Designing a Minibinder Against a Thioesterase

A phenylalanine lies on a strand of this thioesterase, with a tyrosine nearby and a short helix carrying arginine and lysines just beyond. This is the site our 64-residue minibinder faces. The structures here are computer models, so read every effect on binding as a prediction drawn from them.

Target sequence: MKKLNNPFIGGKDYCCFGCAPHNESGLKMEFYEDGDEVVSLWDAPDHFQGYNYILHGGVRATLIDELAAWVVFIKLKTAGYTTKLEVNYSGPVYTNRGKITLRGRLREMKKNIAVVDVDIYDEKDKIVTSGTAEYFTIPERIAVKKMMYPGYENFYQAED

Starting binder: MSEEAELVKQILEFMGDSKERKLAVLEEAKENGKTIEFPFANGALSFTLTEEEFKELFDYFKSQ

Computed backbone of the complex, before any changes:
């Protein structure tokens, strides 16, 4: 897997709940590219529990939405807006039991709508969540101009 | 059409409103300096159209 750069770091007012490493209340997600997938390895801390020591279902939905946004950033080389998020829960995620794995991929384009599938695997590689996000995608030039999209190249190291 | 006008067309088509509602949105924008704003759950997009762009969009939806 190849680790992706976060080009939003250092941006004025940037403090994304999903990916900003300096957001003390945030998820601090990091991302990798693995073939046609975007991957995140993430530790579930106790303070994000719903029921005792079980990761809140709403936090799982947020992890999926953020990973799907990065699929759009990397695979479609642009930005977009979430228009639908569907999450199916098939098992628990326990806090403080090691890294869980999120894997996301572009399923299809329905006109301007990117349909992105994201799966979550627990620390034992058992699937525990499956989700689908729909993003209304914006042409890159407009996303750069109006949405602060930093450009595809900036998600990679200089030698990539 | 310009890339901006094409995107405005696509957003209006995505919204699924009637032909009459789409034309009313364009008429309201004309009275507000040809500016249209589209609210999404996690952001908003605003467009100020040229006279030509506005005419192209209006004629397109009127012909539907």
């Amino acid at each position: 897997m190849k680790k992706l750069n976060n080009p939003f770091i250092g941006g004025k007012d940037y403090c994304c709940f999903g990916c900003a490493p300096h957001n003390e209340s945030g998820l601090k997600m990091e991302f990798y590219e693995d073939g046609d997938e975007v991957v995140s390895l993430w530790d579930a801390p106790d303070h994000f529990q719903g029921y005792n020591y079980i990761l809140h279902g709403g936090v799982r939905a947020t992890l999926i939405d953020e990973l799907a946004a990065w699929v759009v950033f990397i695979k479609l080389k642009t930005a977009g807006y979430t228009t639908k998020l569907e999450v199916n829960y098939s098992g628990p995620v326990y806090t403080n039991r090691g890294k869980i794995t999120l894997r996301g991929r572009l399923r299809e384009m329905k006109k301007n709508i990117a349909v992105v599938d994201v799966d979550i695997y627990d620390e034992k590689d058992k699937i525990v969540t499956s989700g689908t996000a729909e993003y209304f995608t914006i042409p890159e030039r407009i996303a750069v101009k109006k949405m602060m999209y930093p450009g595809y190249e900036n998600f990679y190291q200089a030698e990539d | 059409m310009s890339e901006e006008a094409e995107l405005v067309k696509q957003i209006l088509e995505f919204m699924g409103d009637s032909k009459e509602r789409k034309l009313a949105v364009l008429e309201e924008a004309k009275e507000n300096g040809k500016t249209i704003e589209f609210p999404f759950a996690n952001g908003a997009l605003s467009f100020t159209l040229t006279e030509e762009e506005f005419k192209e969009l209006f004629d397109y939806f009127k012909s539907q």

That phenylalanine is the target's Phe136, and the binder meets the site with its first helix, two strands and the loop between them. Each mutant is compared with the baseline, the best design up to that point.

What happens when the binder's Gln10, in the first helix, goes to Ala? Predicted binding is stronger. Glutamine lies against the target's Asn112 and hydrogen bonds to it, whereas alanine only grazes Asn112 and Phe136. Perhaps that exposed bond does not repay the cost of holding a flexible side chain still, and alanine also suits a helix. Ala10 joins the baseline.

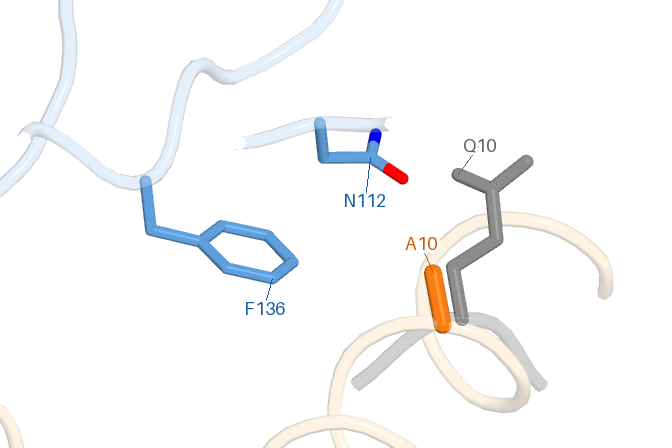
Gln10 to Ala beside Asn112 and Phe136, with the old side chain gray, the new one orange and the target's residues blue. Dashes in these pictures mark polar contacts in a single prediction; the discussion ignores those that don't recur across predictions.

What about Glu3 to Thr, near the start of that helix? This mutant scores below the baseline. Glutamate touches the target's Pro139 and forms a salt bridge with Arg141. Threonine keeps Pro139 and adds Ile142, but offers Arg141 only a hydrogen bond. A neutral hydroxyl seems a poor substitute for the negative charge, and Glu3 stays.

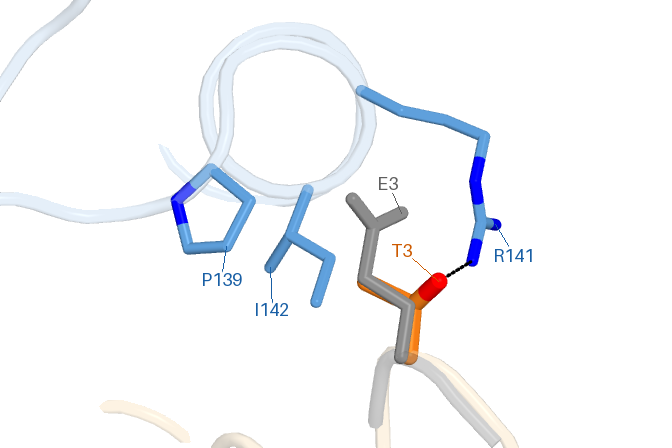
Glu3 to Thr, with the target's Pro139, Arg141 and Ile142.

How does Lys30 to Leu fare, in the binder's second helix? It is predicted to be tolerated, with no real change. Neither side chain has a lasting contact with the target, which probably explains why trading charge for a hydrocarbon matters so little. The baseline keeps lysine.

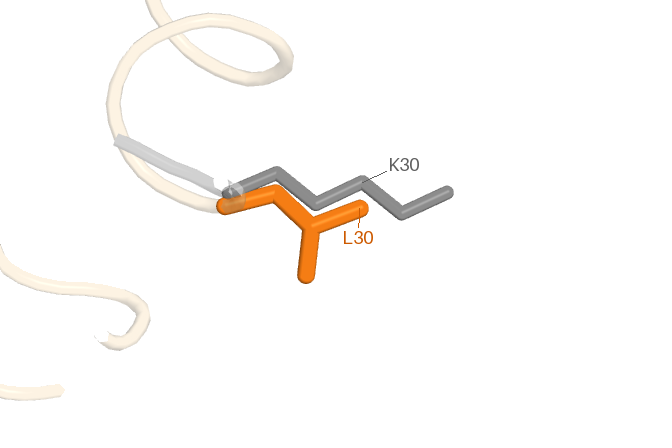
Lys30 to Leu, with no target residue near enough to draw.

Suppose we return to position 10 and take Ala10 to Val? The modelled interaction gets weaker. Valine presses against the target's Asn112 and Phe136, which alanine only brushes, and the binder's Glu4 gains a salt bridge to Lys145. The added contact does not pay, possibly because a side chain branched at its beta carbon sits less easily in a helix. Alanine remains.

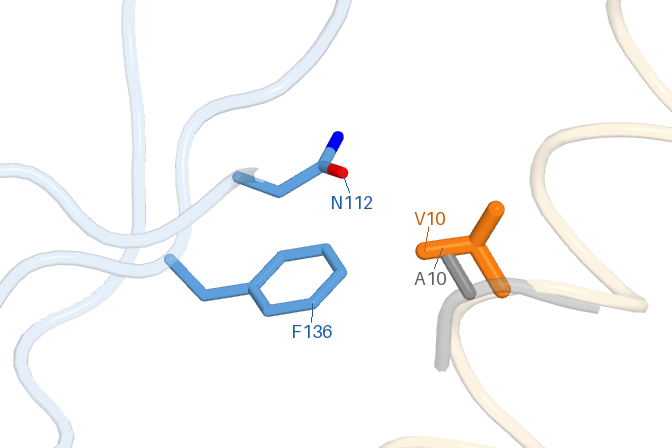
Ala10 to Val, with the target's Asn112 and Phe136.

And Leu45 to Ile, on the second strand? This mutation is expected to enhance affinity. Both isomers rest against the target's Tyr81, Ile138 and Lys146, while the binder's Phe40 regains a contact with Thr83 seen in the starting design. Beta branching is well suited to strands, so isoleucine may steady this one while filling the same space. Ile45 is carried forward.

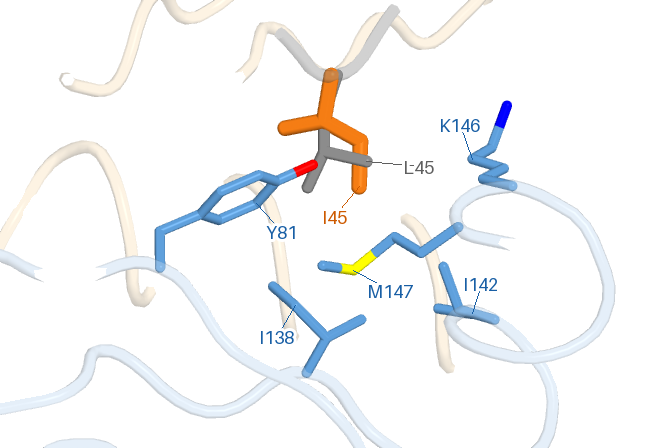
Leu45 to Ile, among the target's Tyr81, Ile138, Ile142, Lys146 and Met147.

What if Glu3 to Gly and Glu13 to Phe arrive together in the first helix? The pair scores far below the baseline, and the binder can no longer be placed reliably. Glycine has no side chain to replace Glu3 at the target's Pro139 and Arg141, and it tends to loosen helices. Glu13 has no regular target contact, but phenylalanine there could cause its own trouble. We cannot divide the blame, and both are dropped.

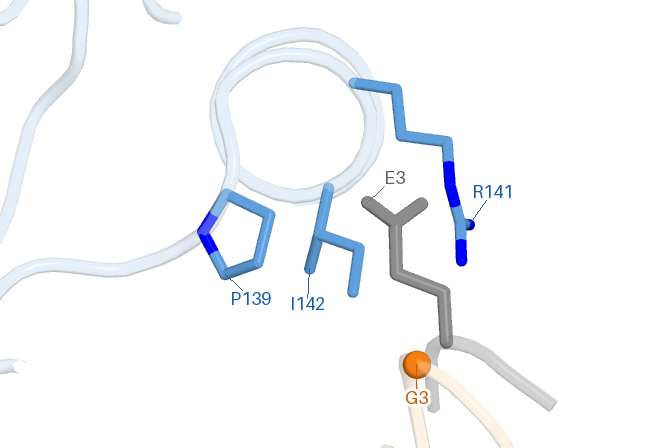
Glu3 to Gly, with the target's Pro139, Arg141 and Ile142.

Where does Phe40 to Thr, on the first strand, leave us? Predicted binding is much weaker, with no trustworthy arrangement of the complex. The original ring spans the target's Tyr81, Thr83 and Phe136. Threonine is presumably too small and polar to cover that largely aromatic surface, so Phe40 stays.

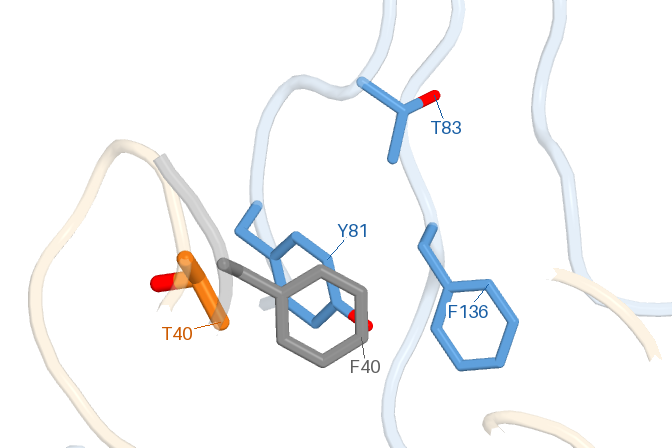
Phe40 to Thr, with the target's Tyr81, Thr83 and Phe136.

What does Leu7 to Trp do in the first helix? It is predicted to be severely damaging, and the binder's position becomes uncertain. Leucine nestles among the target's Phe136, Ile138, Pro139 and Ile142. Tryptophan is hydrophobic too, but its rigid double ring probably cannot fit between them. We keep leucine.

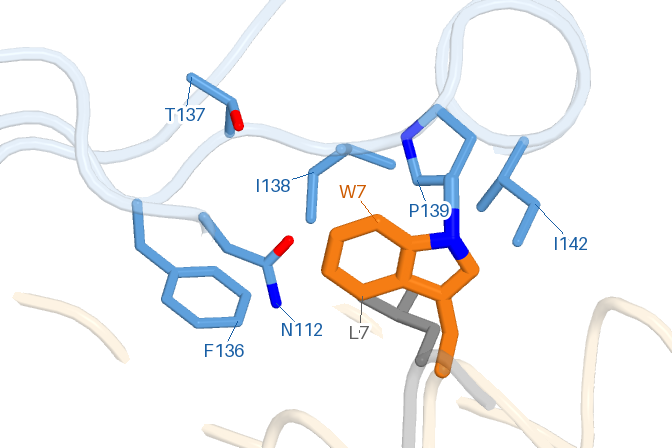
Leu7 to Trp, amid the target's Asn112, Phe136, Thr137, Ile138, Pro139 and Ile142.

How about Ile45 to Tyr, back on the second strand? The modelled interaction gets far weaker, and no dependable binding mode emerges. The space bounded by the target's Tyr81, Ile138 and Lys146 accepts leucine or isoleucine. A longer ring with a polar tip likely overfills it, and Ile45 remains.

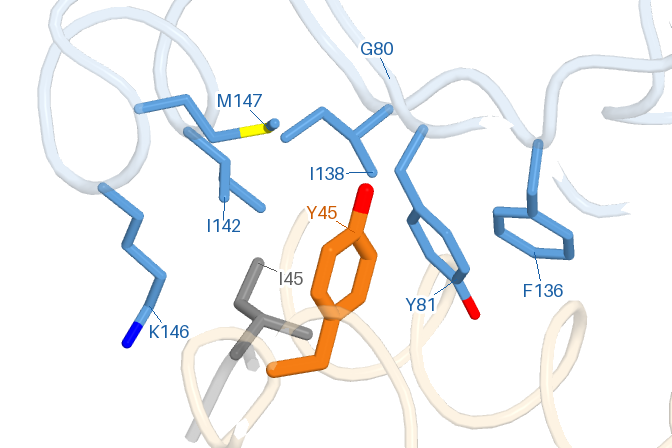
Ile45 to Tyr, with target residues including Tyr81, Phe136, Ile138 and Lys146.

What follows from Glu4 to Gln, early in the first helix? The mutant scores about level with the baseline. Glutamate forms a salt bridge with the target's Arg141 and leans on Ile142, while glutamine just skims Ile142 and Lys146. This bridge appears dispensable, perhaps because Glu3 still supplies a charge beside Arg141. The mutation is not adopted.

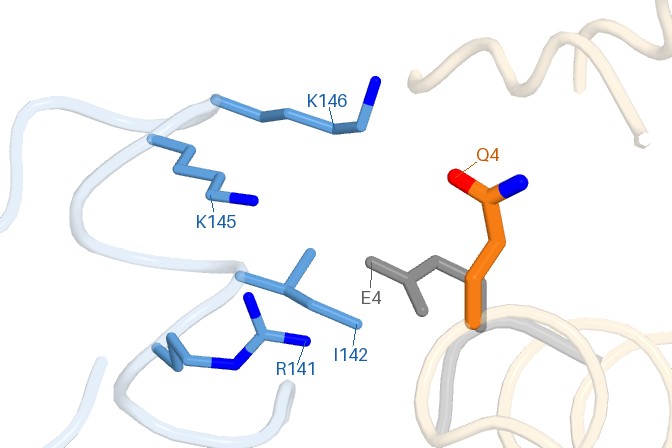
Glu4 to Gln, with the target's Arg141, Ile142, Lys145 and Lys146.

And if Asn42, in the loop between the strands, goes to Gln? Predicted binding is essentially unchanged. Both residues touch the target's Tyr81 and hydrogen bond to the backbone and side chain of Thr82, against which the longer glutamine also rests. Either amide seems able to do the job, and asparagine stays.

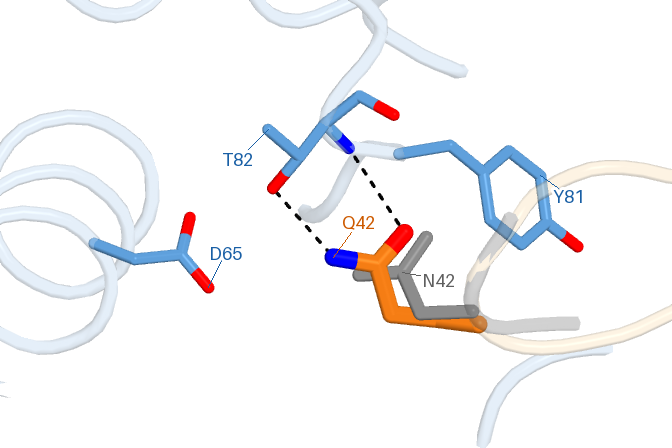
Asn42 to Gln, with the target's Asp65, Tyr81 and Thr82.

What do we get from Ile11 to Trp in the first helix, with Ser46 to Glu on the second strand? Together they are expected to reduce affinity. Position 11 still meets the target's Phe136, and position 46 keeps its backbone hydrogen bond to Lys146. Elsewhere, the binder's Leu7 loses Ile142, Phe47 picks it up, and Asn42 settles against Thr82. The interface seems to shift, but this mutant alone cannot say which mutation is responsible. Neither is kept.

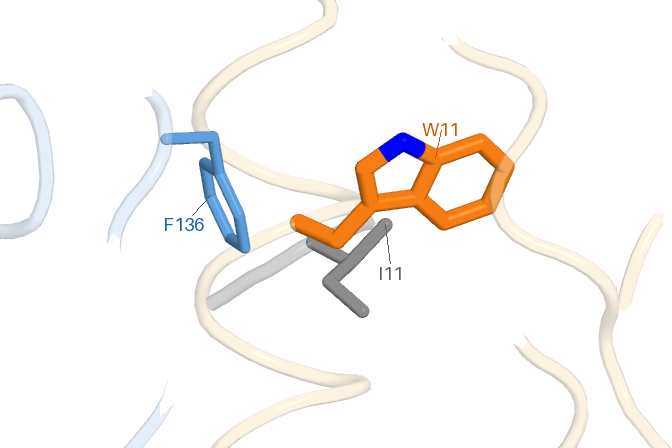
Ile11 to Trp, beside the target's Phe136.

What is the effect of Glu3 to Arg? Predicted binding is far weaker. Arginine gives up the contacts with the target's Pro139 and Arg141, hardly reaching even Ile142, and the binder's Glu4 loses its own bridge to Arg141. Repulsion between like charges is the probable cause, which fits the milder loss with neutral threonine. Glu3 is retained.

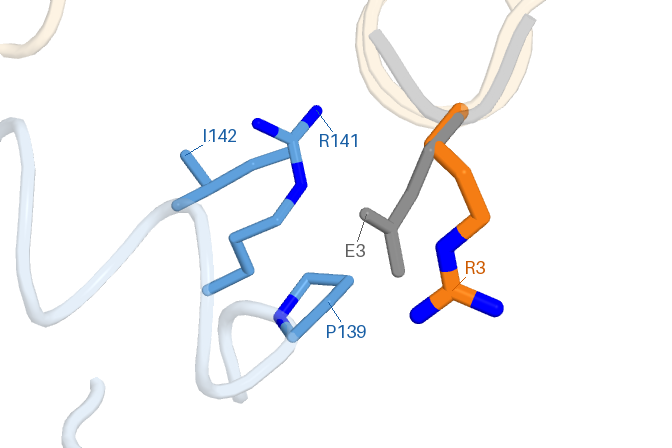
Glu3 to Arg, with the target's Pro139, Arg141 and Ile142.

What does Ser46 to Glu do by itself? It is predicted to be tolerated, with no clear gain or loss. The hydrogen bond to the target's Lys146 comes from the binder's backbone, so either residue can make it. This points to Trp11 as the likelier burden in the earlier pair, perhaps through crowding at Phe136. Serine stays.

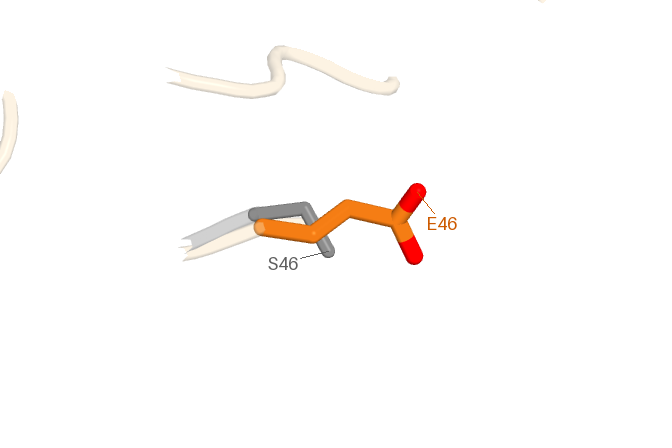
Ser46 to Glu, with no target residue within drawing range.

How do Glu4 to Leu in the first helix and Phe47 to Ile on the second strand fare together? The modelled interaction gets weaker. Leu4 keeps the target's Ile142 but cannot bridge to Arg141, and Ile47 loses the contact that phenylalanine makes with Lys146. Since glutamine at position 4 gives up that bridge harmlessly, the missing ring is a suspect, though neither mutation is isolated here. Both are set aside.

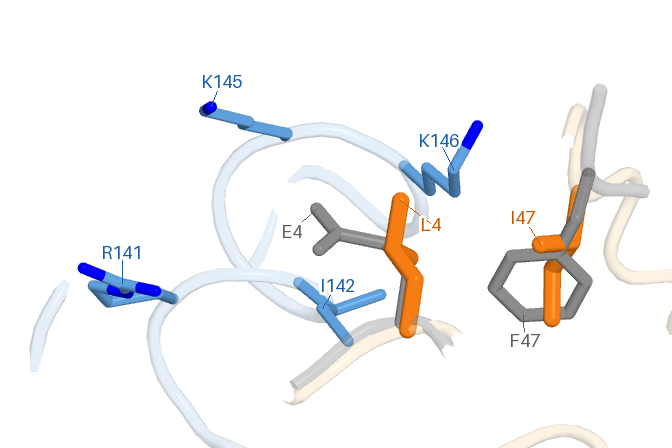
Glu4 to Leu and Phe47 to Ile, with the target's Arg141, Ile142, Lys145 and Lys146.

What about Phe47 to Ala alone? This mutant scores far below the baseline. Alanine scarcely reaches the target's Lys146, whose long hydrocarbon stem can lie against a ring. The binder's Glu4 switches its salt bridge from Arg141 to Lys146, and Leu7 loses Ile138 and Pro139. Phe47 apparently helps keep the first helix seated, and it stays.

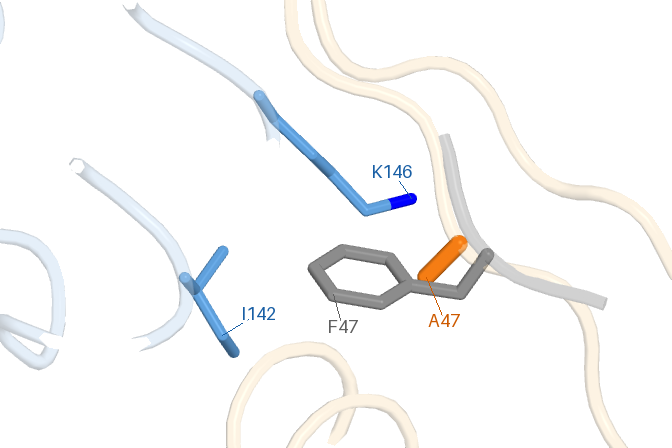
Phe47 to Ala, with the target's Ile142 and Lys146.

Suppose we combine Met15 to Gln in the first helix with Pro39 to Lys on the first strand? The pair is predicted to be advantageous. Neither position holds a contact with the target before or after, so the contacts do not explain it. Replacing proline frees a backbone NH that could help the strand, and glutamine may suit solvent better than methionine, but neither can be credited separately. Both enter the baseline.

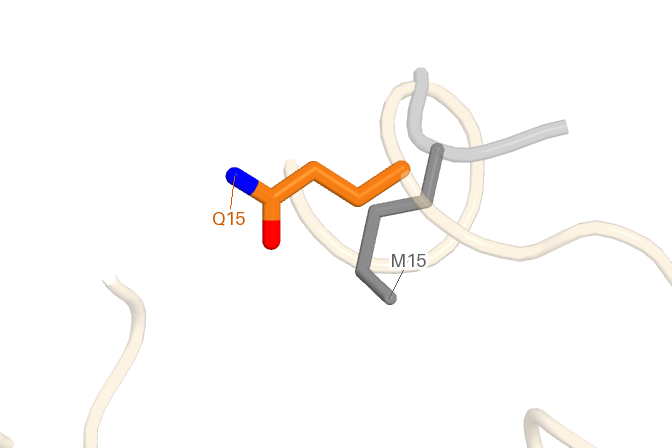
Met15 to Gln, with no target residue close enough to show.

And Ala29 to Gly, in the second helix? It is expected to reduce affinity sharply, and the model finds no convincing placement for the binder. Ala29 has no persistent contact with the target, so the cause is probably internal: glycine adds flexibility and removes a methyl group that may support the fold. Alanine is kept.

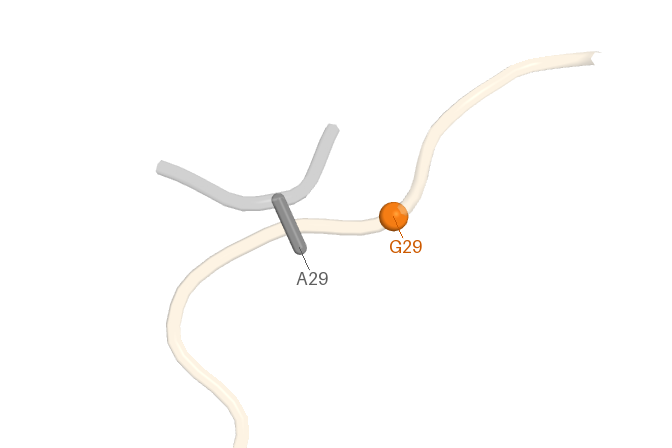
Ala29 to Gly, with no target residue nearby to draw.

The best design overall therefore carries Gln10 to Ala, Met15 to Gln, Pro39 to Lys and Leu45 to Ile. It scores far above the starting binder, and its interface is modelled with confidence.

Final binder: MSEEAELVKAILEFQGDSKERKLAVLEEAKENGKTIEFKFANGAISFTLTEEEFKELFDYFKSQ

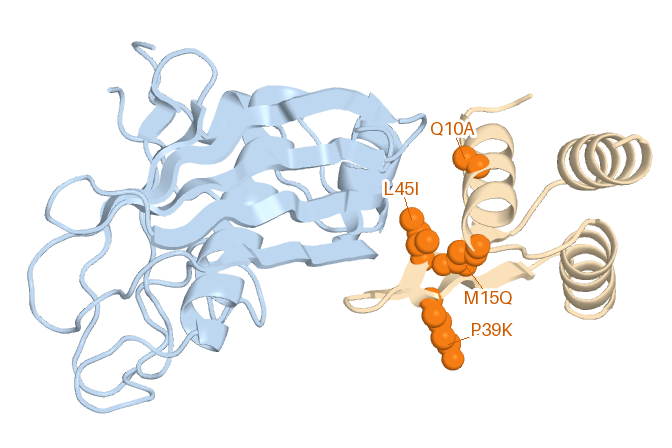
The whole final complex, with the target pale blue, the binder pale orange and the side chains that differ from the start as orange spheres.

So what does this target want? The predictions favor a closely fitted hydrophobic surface over its Phe136, Tyr81 and Ile138. The binder supplies this with medium aliphatic side chains at positions 7, 11 and 45, a ring at 40, and Phe14, which is untested here. They also favor a ring at 47 against the target's Lys146, a negative charge at 3 facing Arg141, and a small residue at 10. Either amide serves at 42 beside the target's Thr82, and positions 4 and 46 allow some latitude. Away from the interface, they favor Gln15 and Lys39 as a pair. They argue against bulky aromatics at 7, 45 and probably 11, small replacements at 40 or 47, a positive charge at 3, and glycine at 29.